The target was tubulin-specific chaperone A from Agaricales, or possibly one domain of it: MSDDIPSIKRQLKIKTGAVSRLWKEYNMYRKEAEEQKVKVDKMIADAGDEYEIRNAQRILAESEKMIEDTSSRVGKAAVDLREIVVVAKQHPEILDDEEYLKAQEVLQESNL

The starting binder was a nanobody, numbered sequentially along its chain rather than by an antibody scheme: EVQLVESGGGLVQAGGSLRLSCVASGIGFLSLHMAWYRQPPGNERDWVATIRGSSLYYADSVKGRFTVSRDNAKNTLYLQMNSLEPEDTATYYCWDKFDKIWGQGTLVTVSS

Computed backbone of the complex, before any changes:
């Protein structure tokens, strides 16, 4: 069942979408953490309120945890996609398929 | 594109329990930042609960009675509602903060 052409194409599409979306989510949390770090550094440089600085640091730590969680998910999703790409390579009629080409592109772009 | 579908709503007696489900369908999956909202008849949507990674947040009105959880293998977000009160009557929506999309809603009616 998993080796029939329509099933392979469907899996390529689904798994490519998963990697792509997780990669975007990962980068969003990286951007959030980067912005929060700048904010924390400025509050410290301005000798801001200690309680507010600790709260801002807690928010930063949460974003960093989200980065770790999404990085792990990207890795797992990429493994699943690579496995189906290996199966797809055994079928010459798939090598020019749009979903196969997208899968290769997404794997290359989301390499951690 | 990501689509969210809620289910599990219905008519229940006060004091009863319901479990709502929110499934991501199509080629999508749940983001790490999901929430439940509800819209009582004739009123605006109110926030109910949020799951952000492993962190859980609840509105004061549902704390101790409602529990949010997720099953990543099933791509499903849950809302367990216990000790239901007539004031809990509403259409319940799940919300994906990352993609900024709503589900279609599931109606919960709590009779006295």
């Amino acid at each position: 069942m998993s080796d029939d052409i329509p099933s392979i194409k469907r899996q390529l599409k689904i798994k490519t979408g998963a990697v792509s979306r997780l990669w975007k989510e990962y980068n969003m949390y990286r951007k959030e953490a980067e912005e929060q770090k700048v904010k924390v550094d400025k509050m410290i440089a301005d000798a801001g309120d200690e309680y507010e600085i600790r709260n801002a640091q807690r928010i930063l730590a949460e974003s960093e945890k989200m980065i770790e969680d999404t990085s792990s998910r990207v890795g797992k999703a990429a493994v699943d996609l690579r496995e189906i790409v290996v199966v797809a390579k055994q079928h010459p009629e798939i090598l020019d398929d749009e979903e196969y080409l997208k899968a290769q592109e997404v794997l290359q772009e989301s390499n951690l | 594109e990501v689509q969210l579908v809620e289910s599990g709503g219905g008519l229940v007696q006060a004091g009863g329990s319901l479990r709502l489900s929110c499934v991501a369908s199509g080629i999508g999956f749940l983001s790490l930042h999901m929430a439940w909202y509800r819209q009582p008849p004739g009123n605006e949507r109110d926030w109910v609960a949020t799951i952000r990674g492993s962190s859980l947040y609840y509105a004061d009105s549902v704390k101790g009675r409602f529990t949010v959880s997720r099953d990543n293998a099933k791509n499903t977000l849950y809302l367990q509602m216990n000790s239901l009160e007539p004031e809990d009557t509403a259409t319940y929506y799940c919300w994906d903060k990352f993609d900024k999309i709503w589900g279609q809603g599931t109606l919960v009616t709590v009779s006295s």

The site was a helical surface of the target, running from K13 to E32 and from R58 to R73, where charged side chains mingled with nonpolar ones. At the start, the binder's CDR1 lay against the target's A18, R21, E25 and the stretch from M66 to R73. CDR2 reached the target's E32, E62, K65 and M66, while CDR3 met its R21, K24, E25 and M28. All structures and binding effects here were computed, not measured, and may be mistaken.

The first variant was S55L/D99W. In CDR2, S55 only grazed the target's E62, while D99 in CDR3 formed a salt bridge with the target's R21. Predicted affinity went up, and this became the working design. L55 now packed against the target's E62, and W99 against its R21 and K24. Nearby, the binder's S54 gained hydrogen bonds to the target's E62, and the binder's R52 traded its salt bridge with E62 for a hydrogen bond to the target's S63. Long charged side chains have nonpolar stems, and covering these may have been worth more than the lost charge pairs, though neither substitution could be credited alone.

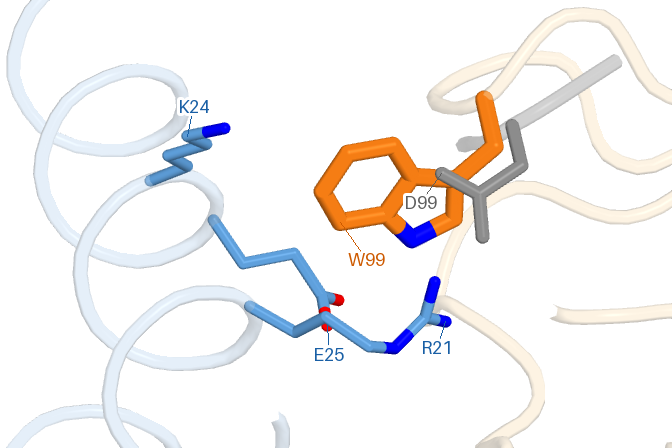
D99W beside the target's R21, K24 and E25, with the old side chain gray, the new one orange and target residues blue. Here and below, any dashes link polar atoms that lie close in one sampled model; the description keeps to bonds found in a majority of the models.

Next came S31N in CDR1, where the serine lightly touched the target's E25 and Y29. With S31N in place, the binder was predicted to bind much worse. It no longer settled into a reliable pose, so there were no new contacts to read. The serine may have occupied a space too tight for asparagine.

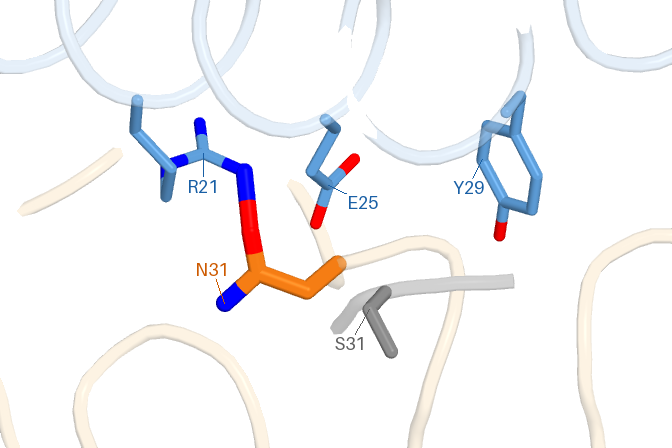
S31N with the target's R21, E25 and Y29.

S31N/Y57N paired that substitution with one in CDR2, where Y57 had no lasting contact with the target in the working design. Binding-wise, the variant was expected to be severely impaired, and its placement was again uncertain. Since S31N had done as much alone, this said little about Y57N except that it offered no rescue.

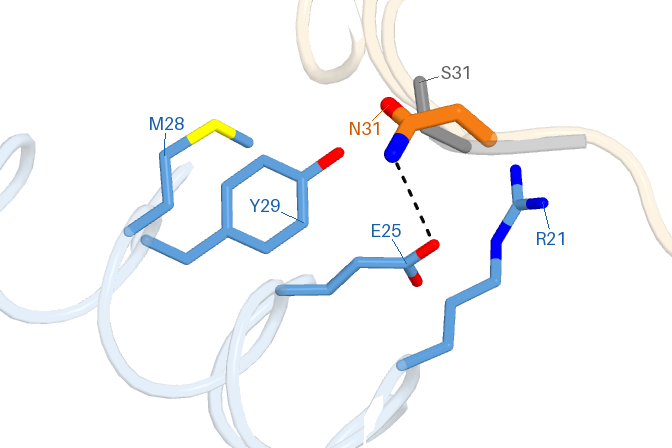
S31N, from the double variant, with the target's R21, E25, M28 and Y29.

L55P replaced the CDR2 leucine that rested against the target's E62. Predicted affinity dropped sharply, and no dependable pose emerged. Proline restricts the backbone and has less reach than leucine, so it may have both bent the loop and given up the packing.

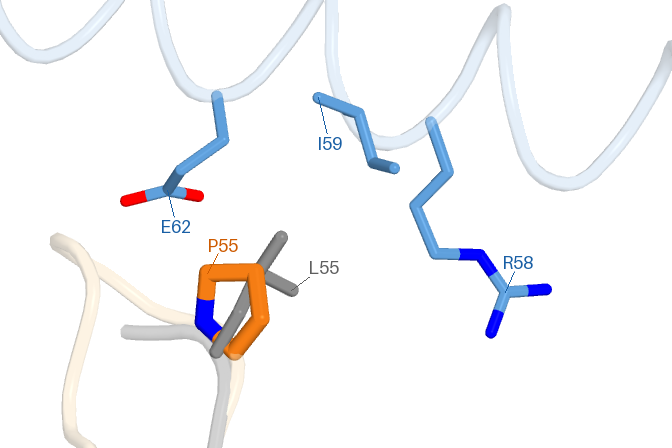
L55P, laid onto the earlier design's pose, with the target's R58, I59 and E62.

S31R put a long, positive side chain in place of the serine beside the target's E25 and Y29. With it, the modelled binder bound far worse and could not be placed with confidence. Arginine might in principle have paired with the glutamate, but together with S31N the result suggested that room mattered more here than charge.

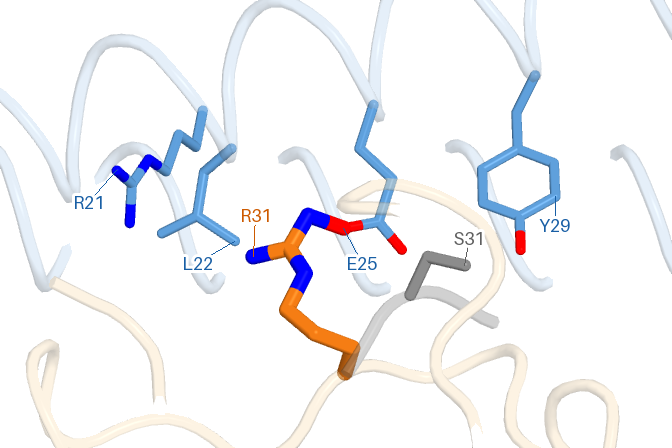
S31R with the target's R21, L22, E25 and Y29.

G53Q added a side chain at a CDR2 glycine that just brushed the target's E62 and M66. Predicted binding was badly impaired, with no clear pose. Glycine allows close approach and backbone angles that other residues find costly, and either property might have been needed here.

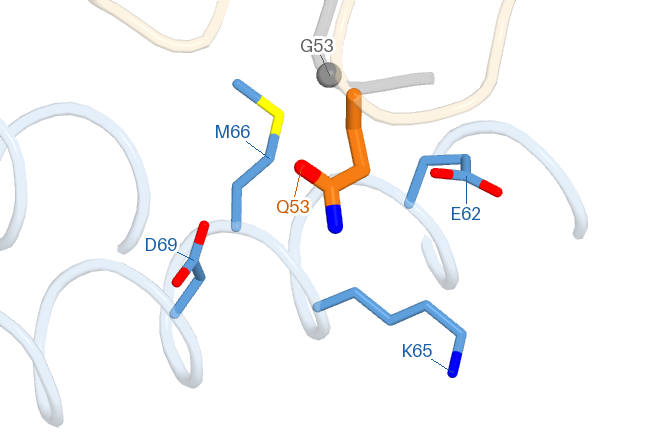
G53Q with the target's E62, K65, M66 and D69.

L55H exchanged the leucine packed on the target's E62 for a polar ring. Predicted affinity fell steeply, and the binder's position was unresolved. Histidine can hydrogen-bond to glutamate, but it was perhaps a poor replacement for leucine's nonpolar surface.

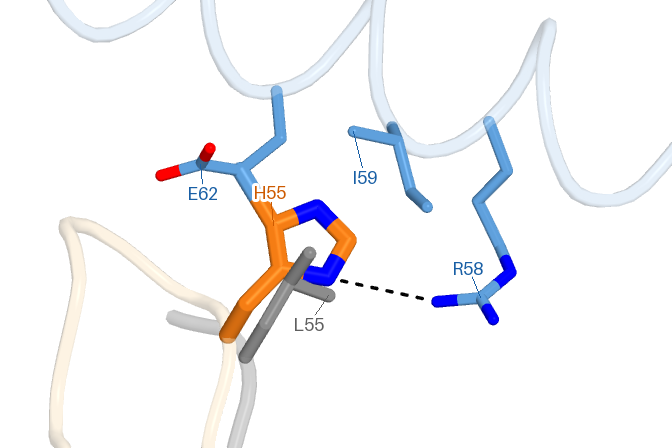
L55H with the target's R58, I59 and E62.

F98L altered CDR3, where the phenylalanine lay against the target's K24, E25 and M28. With F98L in place, the binder was expected to bind better, and the substitution was carried forward. L98 kept the target's E25 and M28, left K24 and reached Y29. In CDR1, the binder's F29 gained packing on the target's L22, as did the binder's L32 on the target's D69. The smaller side chain plausibly let both loops settle more snugly.

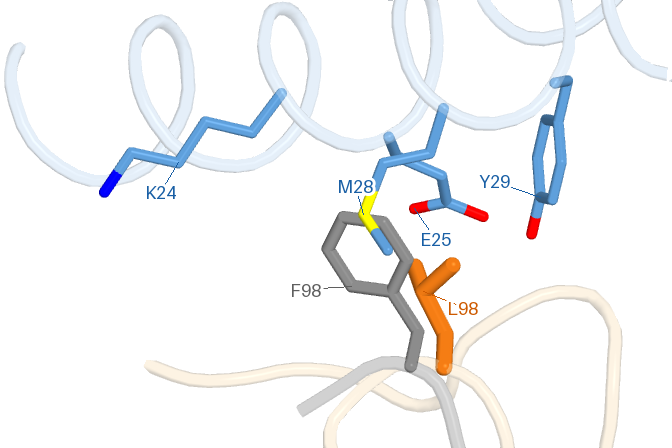
F98L with the target's K24, E25, M28 and Y29.

G53E/L98V changed both the glycine near the target's E62 and M66 and the leucine on its E25, M28 and Y29. In binding terms, the variant was predicted to be greatly impaired, and it yielded no trustworthy pose. A glutamate at position 53 would have brought bulk and negative charge close to the target's E62, but this variant alone could not assign the blame.

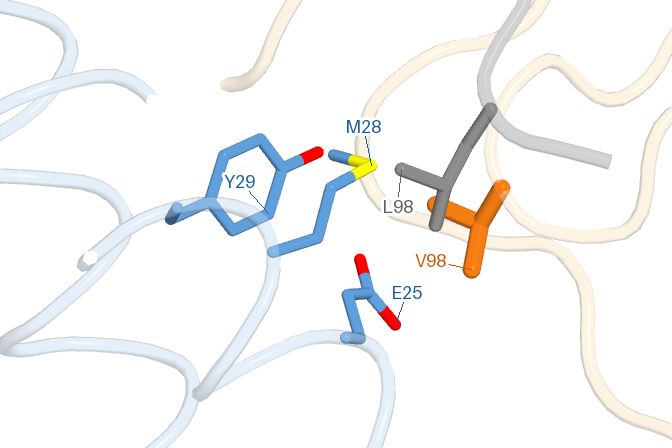
L98V, from the double variant, with the target's E25, M28 and Y29.

L98V was then made by itself, shortening the side chain that packed on the target's E25, M28 and Y29. Predicted affinity rose, giving a new working design. V98 touched the same residues, so the contacts did not explain the gain, although a compact side chain may simply have fitted more easily. The result also pointed to G53E as the harmful half of the preceding pair.

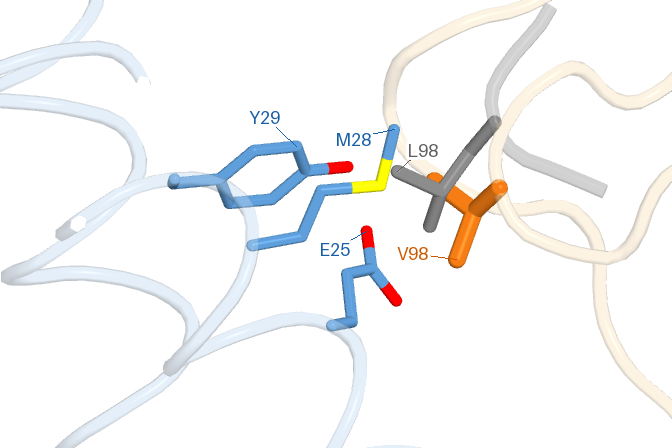
L98V with the target's E25, M28 and Y29.

L32G/S54I touched CDR1 and CDR2. L32 hydrogen-bonded through its backbone to the target's E25 and Y29 and packed on its Y29, M66 and D69, while S54 bonded to the target's E62 through both backbone and side chain. With these substitutions, computed binding was much weaker. G32 retained only the backbone bond to E25, I54 made no stable contact, and the binder's V98 came away from the target's Y29. Losing either the leucine's packing or the serine's hydrogen bonds could have been responsible.

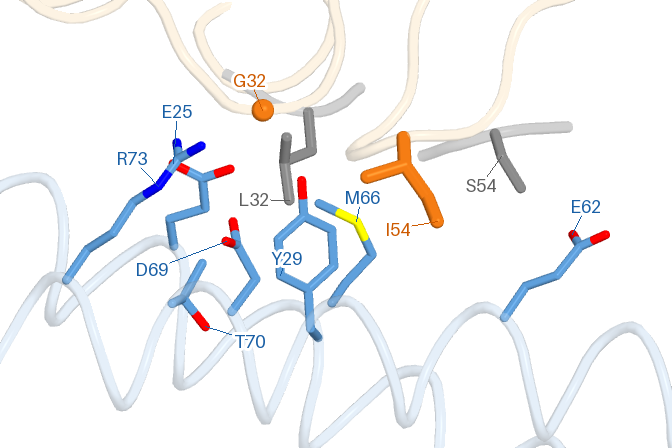
L32G/S54I with the target's E25, Y29, E62, M66, D69, T70 and R73.

I27P/L30P placed two prolines in CDR1. I27 packed on the target's I14, whereas L30 had no consistent partner. Binding-wise, the variant was predicted to be improved, and both substitutions joined the working design. P27 packed on the target's I14 and A18 and made a backbone hydrogen bond to its R21, while P30 skimmed its R73. The binder's F29 gave up its packing on the target's A18 and L22. The prolines may have held the loop in a shape suited to the helix, though their separate contributions remained unknown.

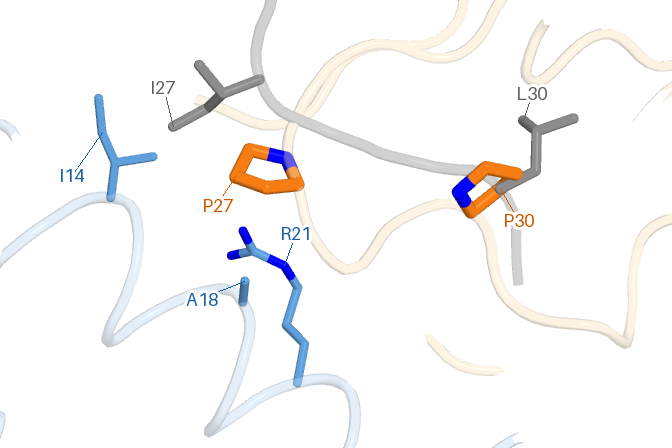
I27P/L30P with the target's I14, A18 and R21, the old binder laid onto the new pose.

G53R returned to the glycine at the edge of the target's E62 and M66. Predicted affinity went far down. R53 packed on the target's E62, K65 and M66 and formed a salt bridge with E62, but it also lay near the like charge of K65, and the binder's V2 lost contact with the target's R21. Neutral, negative and positive replacements had now all fared poorly, suggesting a need for glycine's size or flexibility that extra contacts could not offset.

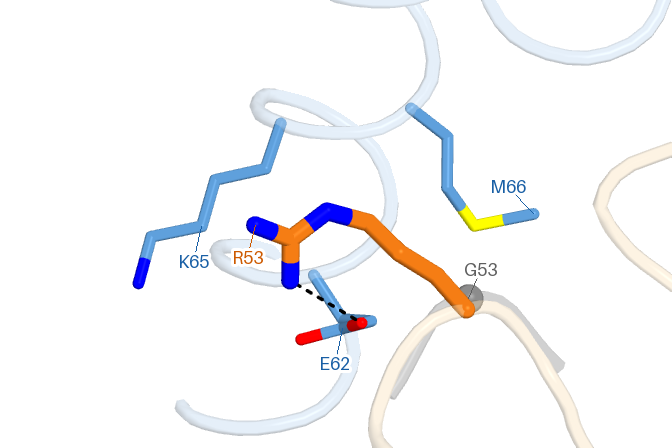
G53R with the target's E62, K65 and M66.

R52K kept the charge of a CDR2 arginine that formed a salt bridge with the target's E32, hydrogen-bonded to its S63 and packed on its M66. With lysine there, the binder was predicted to bind worse. K52 preserved the salt bridge and packing but lost the bond to S63, while the binder's P30 gained a backbone bond to the target's R73. Arginine's broad guanidinium group probably served E32 and S63 together in a way that lysine's amine could not.

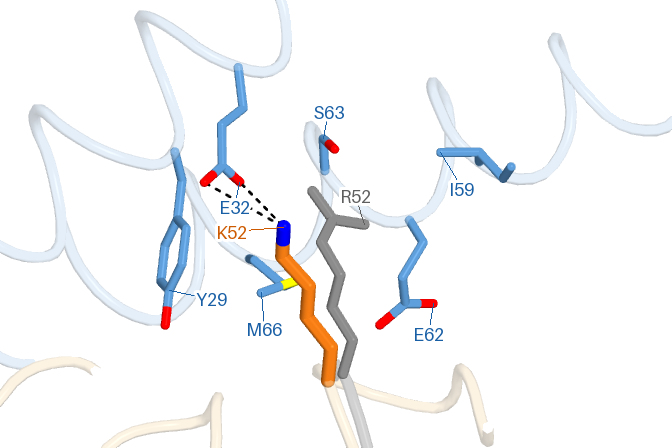
R52K with the target's Y29, E32, I59, E62, S63 and M66.

V98P replaced the CDR3 valine, which by then rested on the target's M28 and Y29. Modelled binding was heavily impaired. P98 packed on the target's E25 and M28, leaving its Y29 to the binder's H33, and the binder's G28 gained a backbone bond to the target's R73. Although smaller side chains had helped at position 98, proline's backbone constraint may have distorted the loop.

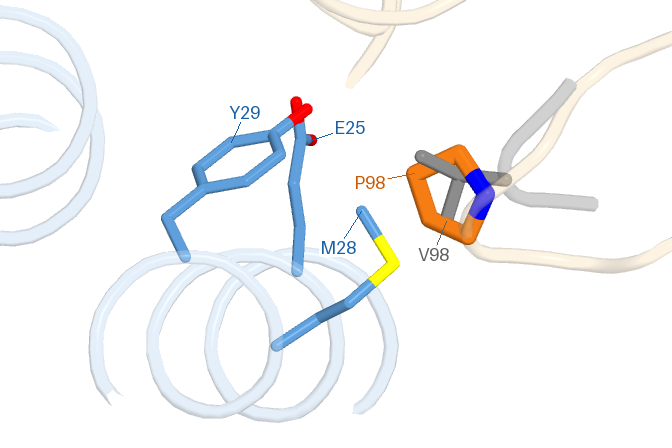
V98P with the target's E25, M28 and Y29.

L32T/L55M changed two leucines. L32 packed on the target's Y29, M66 and D69, with backbone bonds to its E25 and Y29, and L55 now lay against the target's I59 as well as E62. Predicted affinity declined greatly. T32 hydrogen-bonded to and packed on E25 and Y29 and kept M66, but lost D69, while M55 held only E62. The binder's P27 and R52 also lost their packing on the target's A18 and M66, respectively. New polar bonds apparently could not repay the lost packing, though the cost could not be divided between the substitutions.

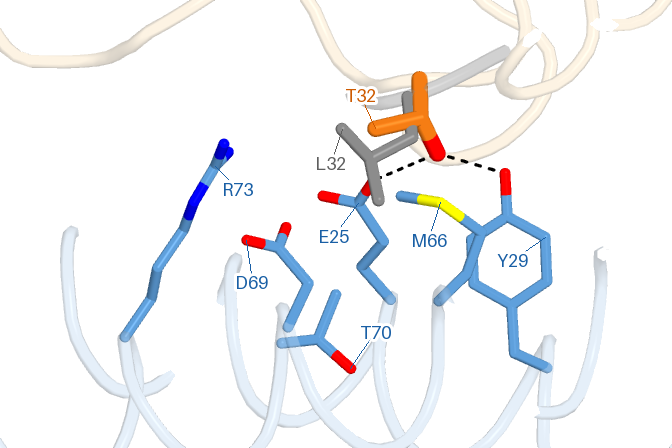
L32T, from the double variant, with the target's E25, Y29, M66, D69, T70 and R73.

L55H was tried again in the updated working design, where the leucine contacted the target's I59 and E62. With it in place, the binder was once more expected to bind far worse. H55 packed on and hydrogen-bonded to E62 but no longer touched I59. The binder's R52 switched from the target's S63 to its E62, and the binder's L32 left the target's Y29 and picked up its R73. Nonpolar contact with I59 seemed more valuable than another bond to the glutamate.

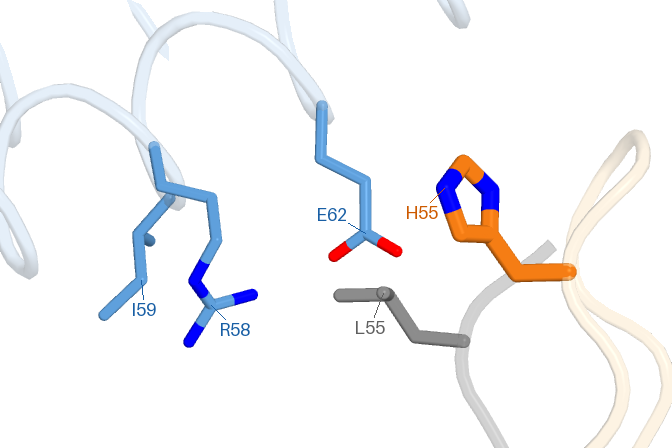
L55H in the updated design, with the target's R58, I59 and E62.

F29E put a charge on a CDR1 residue that now made only glancing contact with the target's R21. For binding, the prediction was a large impairment. E29 formed a salt bridge with the target's R73, while the binder's P27 lost its packing on the target's A18. The phenylalanine may have been supporting the loop's shape, a role that a new charge pair would not replace.

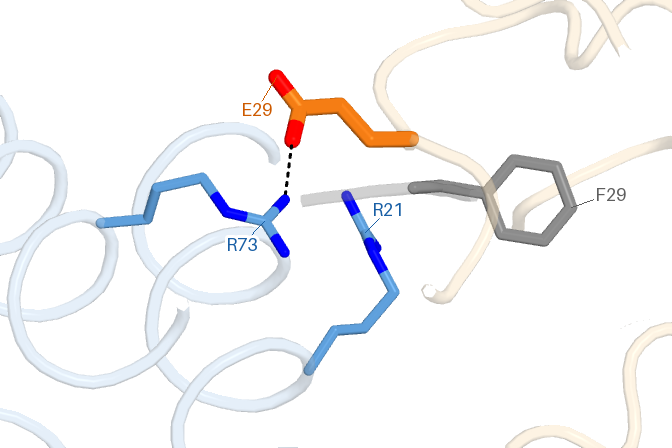
F29E with the target's R21 and R73.

L32I swapped in an isomer of the leucine that packed on the target's Y29, M66 and D69 and bonded through its backbone to E25 and Y29. Predicted affinity plunged, and no convincing pose was found. Isoleucine branches closer to the backbone, so the position probably required leucine's shape as well as its nonpolar character.

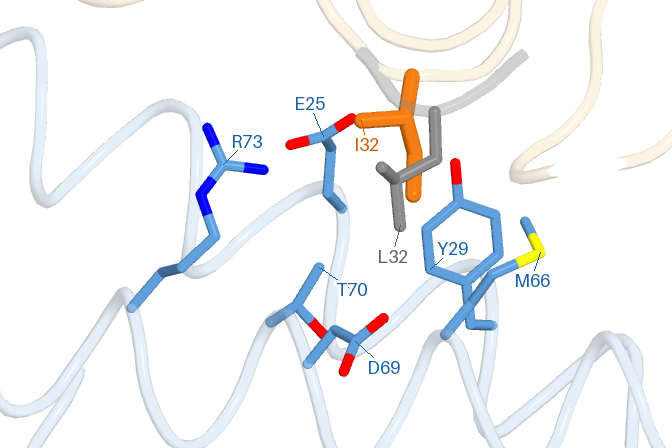
L32I with the target's E25, Y29, M66, D69, T70 and R73.

The best design overall carried I27P/L30P/S55L/F98V/D99W: EVQLVESGGGLVQAGGSLRLSCVASGPGFPSLHMAWYRQPPGNERDWVATIRGSLLYYADSVKGRFTVSRDNAKNTLYLQMNSLEPEDTATYYCWDKVWKIWGQGTLVTVSS

It was predicted to bind far better than the starting nanobody, and its interface was modelled with confidence. Alongside the loops, the framework contributed a salt bridge from the binder's E1 and packing from its V2, both to the target's R21.

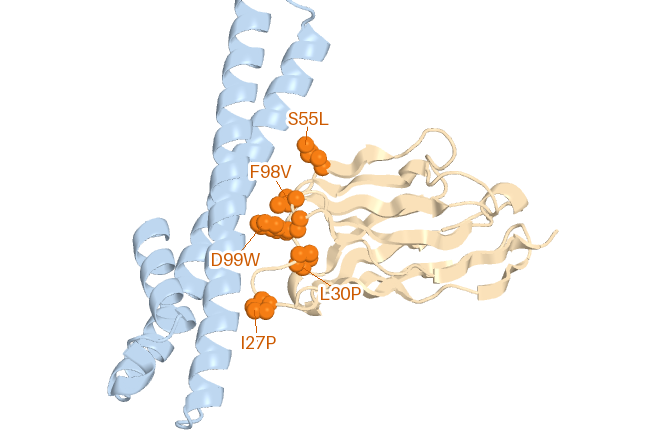
The whole final complex, with the target pale blue, the binder pale orange and side chains that differ from the start shown as orange spheres.

Taken together, the predictions favored well-fitted nonpolar side chains on this charged surface. In the binder, that meant leucine at 32 against the target's Y29, M66 and D69, leucine at 55 against its I59 and E62, and a compact valine at 98 against its M28 and Y29. Tryptophan at 99, lying along the target's R21 and K24, and proline at 27, against its I14 and A18, were also favored, although each arrived with a partner substitution. The polar contacts to preserve were those of the binder's R52 with the target's E32 and S63, and probably of the binder's S54 with the target's E62.

The predictions argued against enlarging the binder's S31 or G53, putting proline at 55 or 98, or replacing F29 with an acid. They also disfavored histidine at 55 and even the conservative L32I and R52K. A new salt bridge or hydrogen bond was no sure sign of progress, especially when existing packing was lost to make it.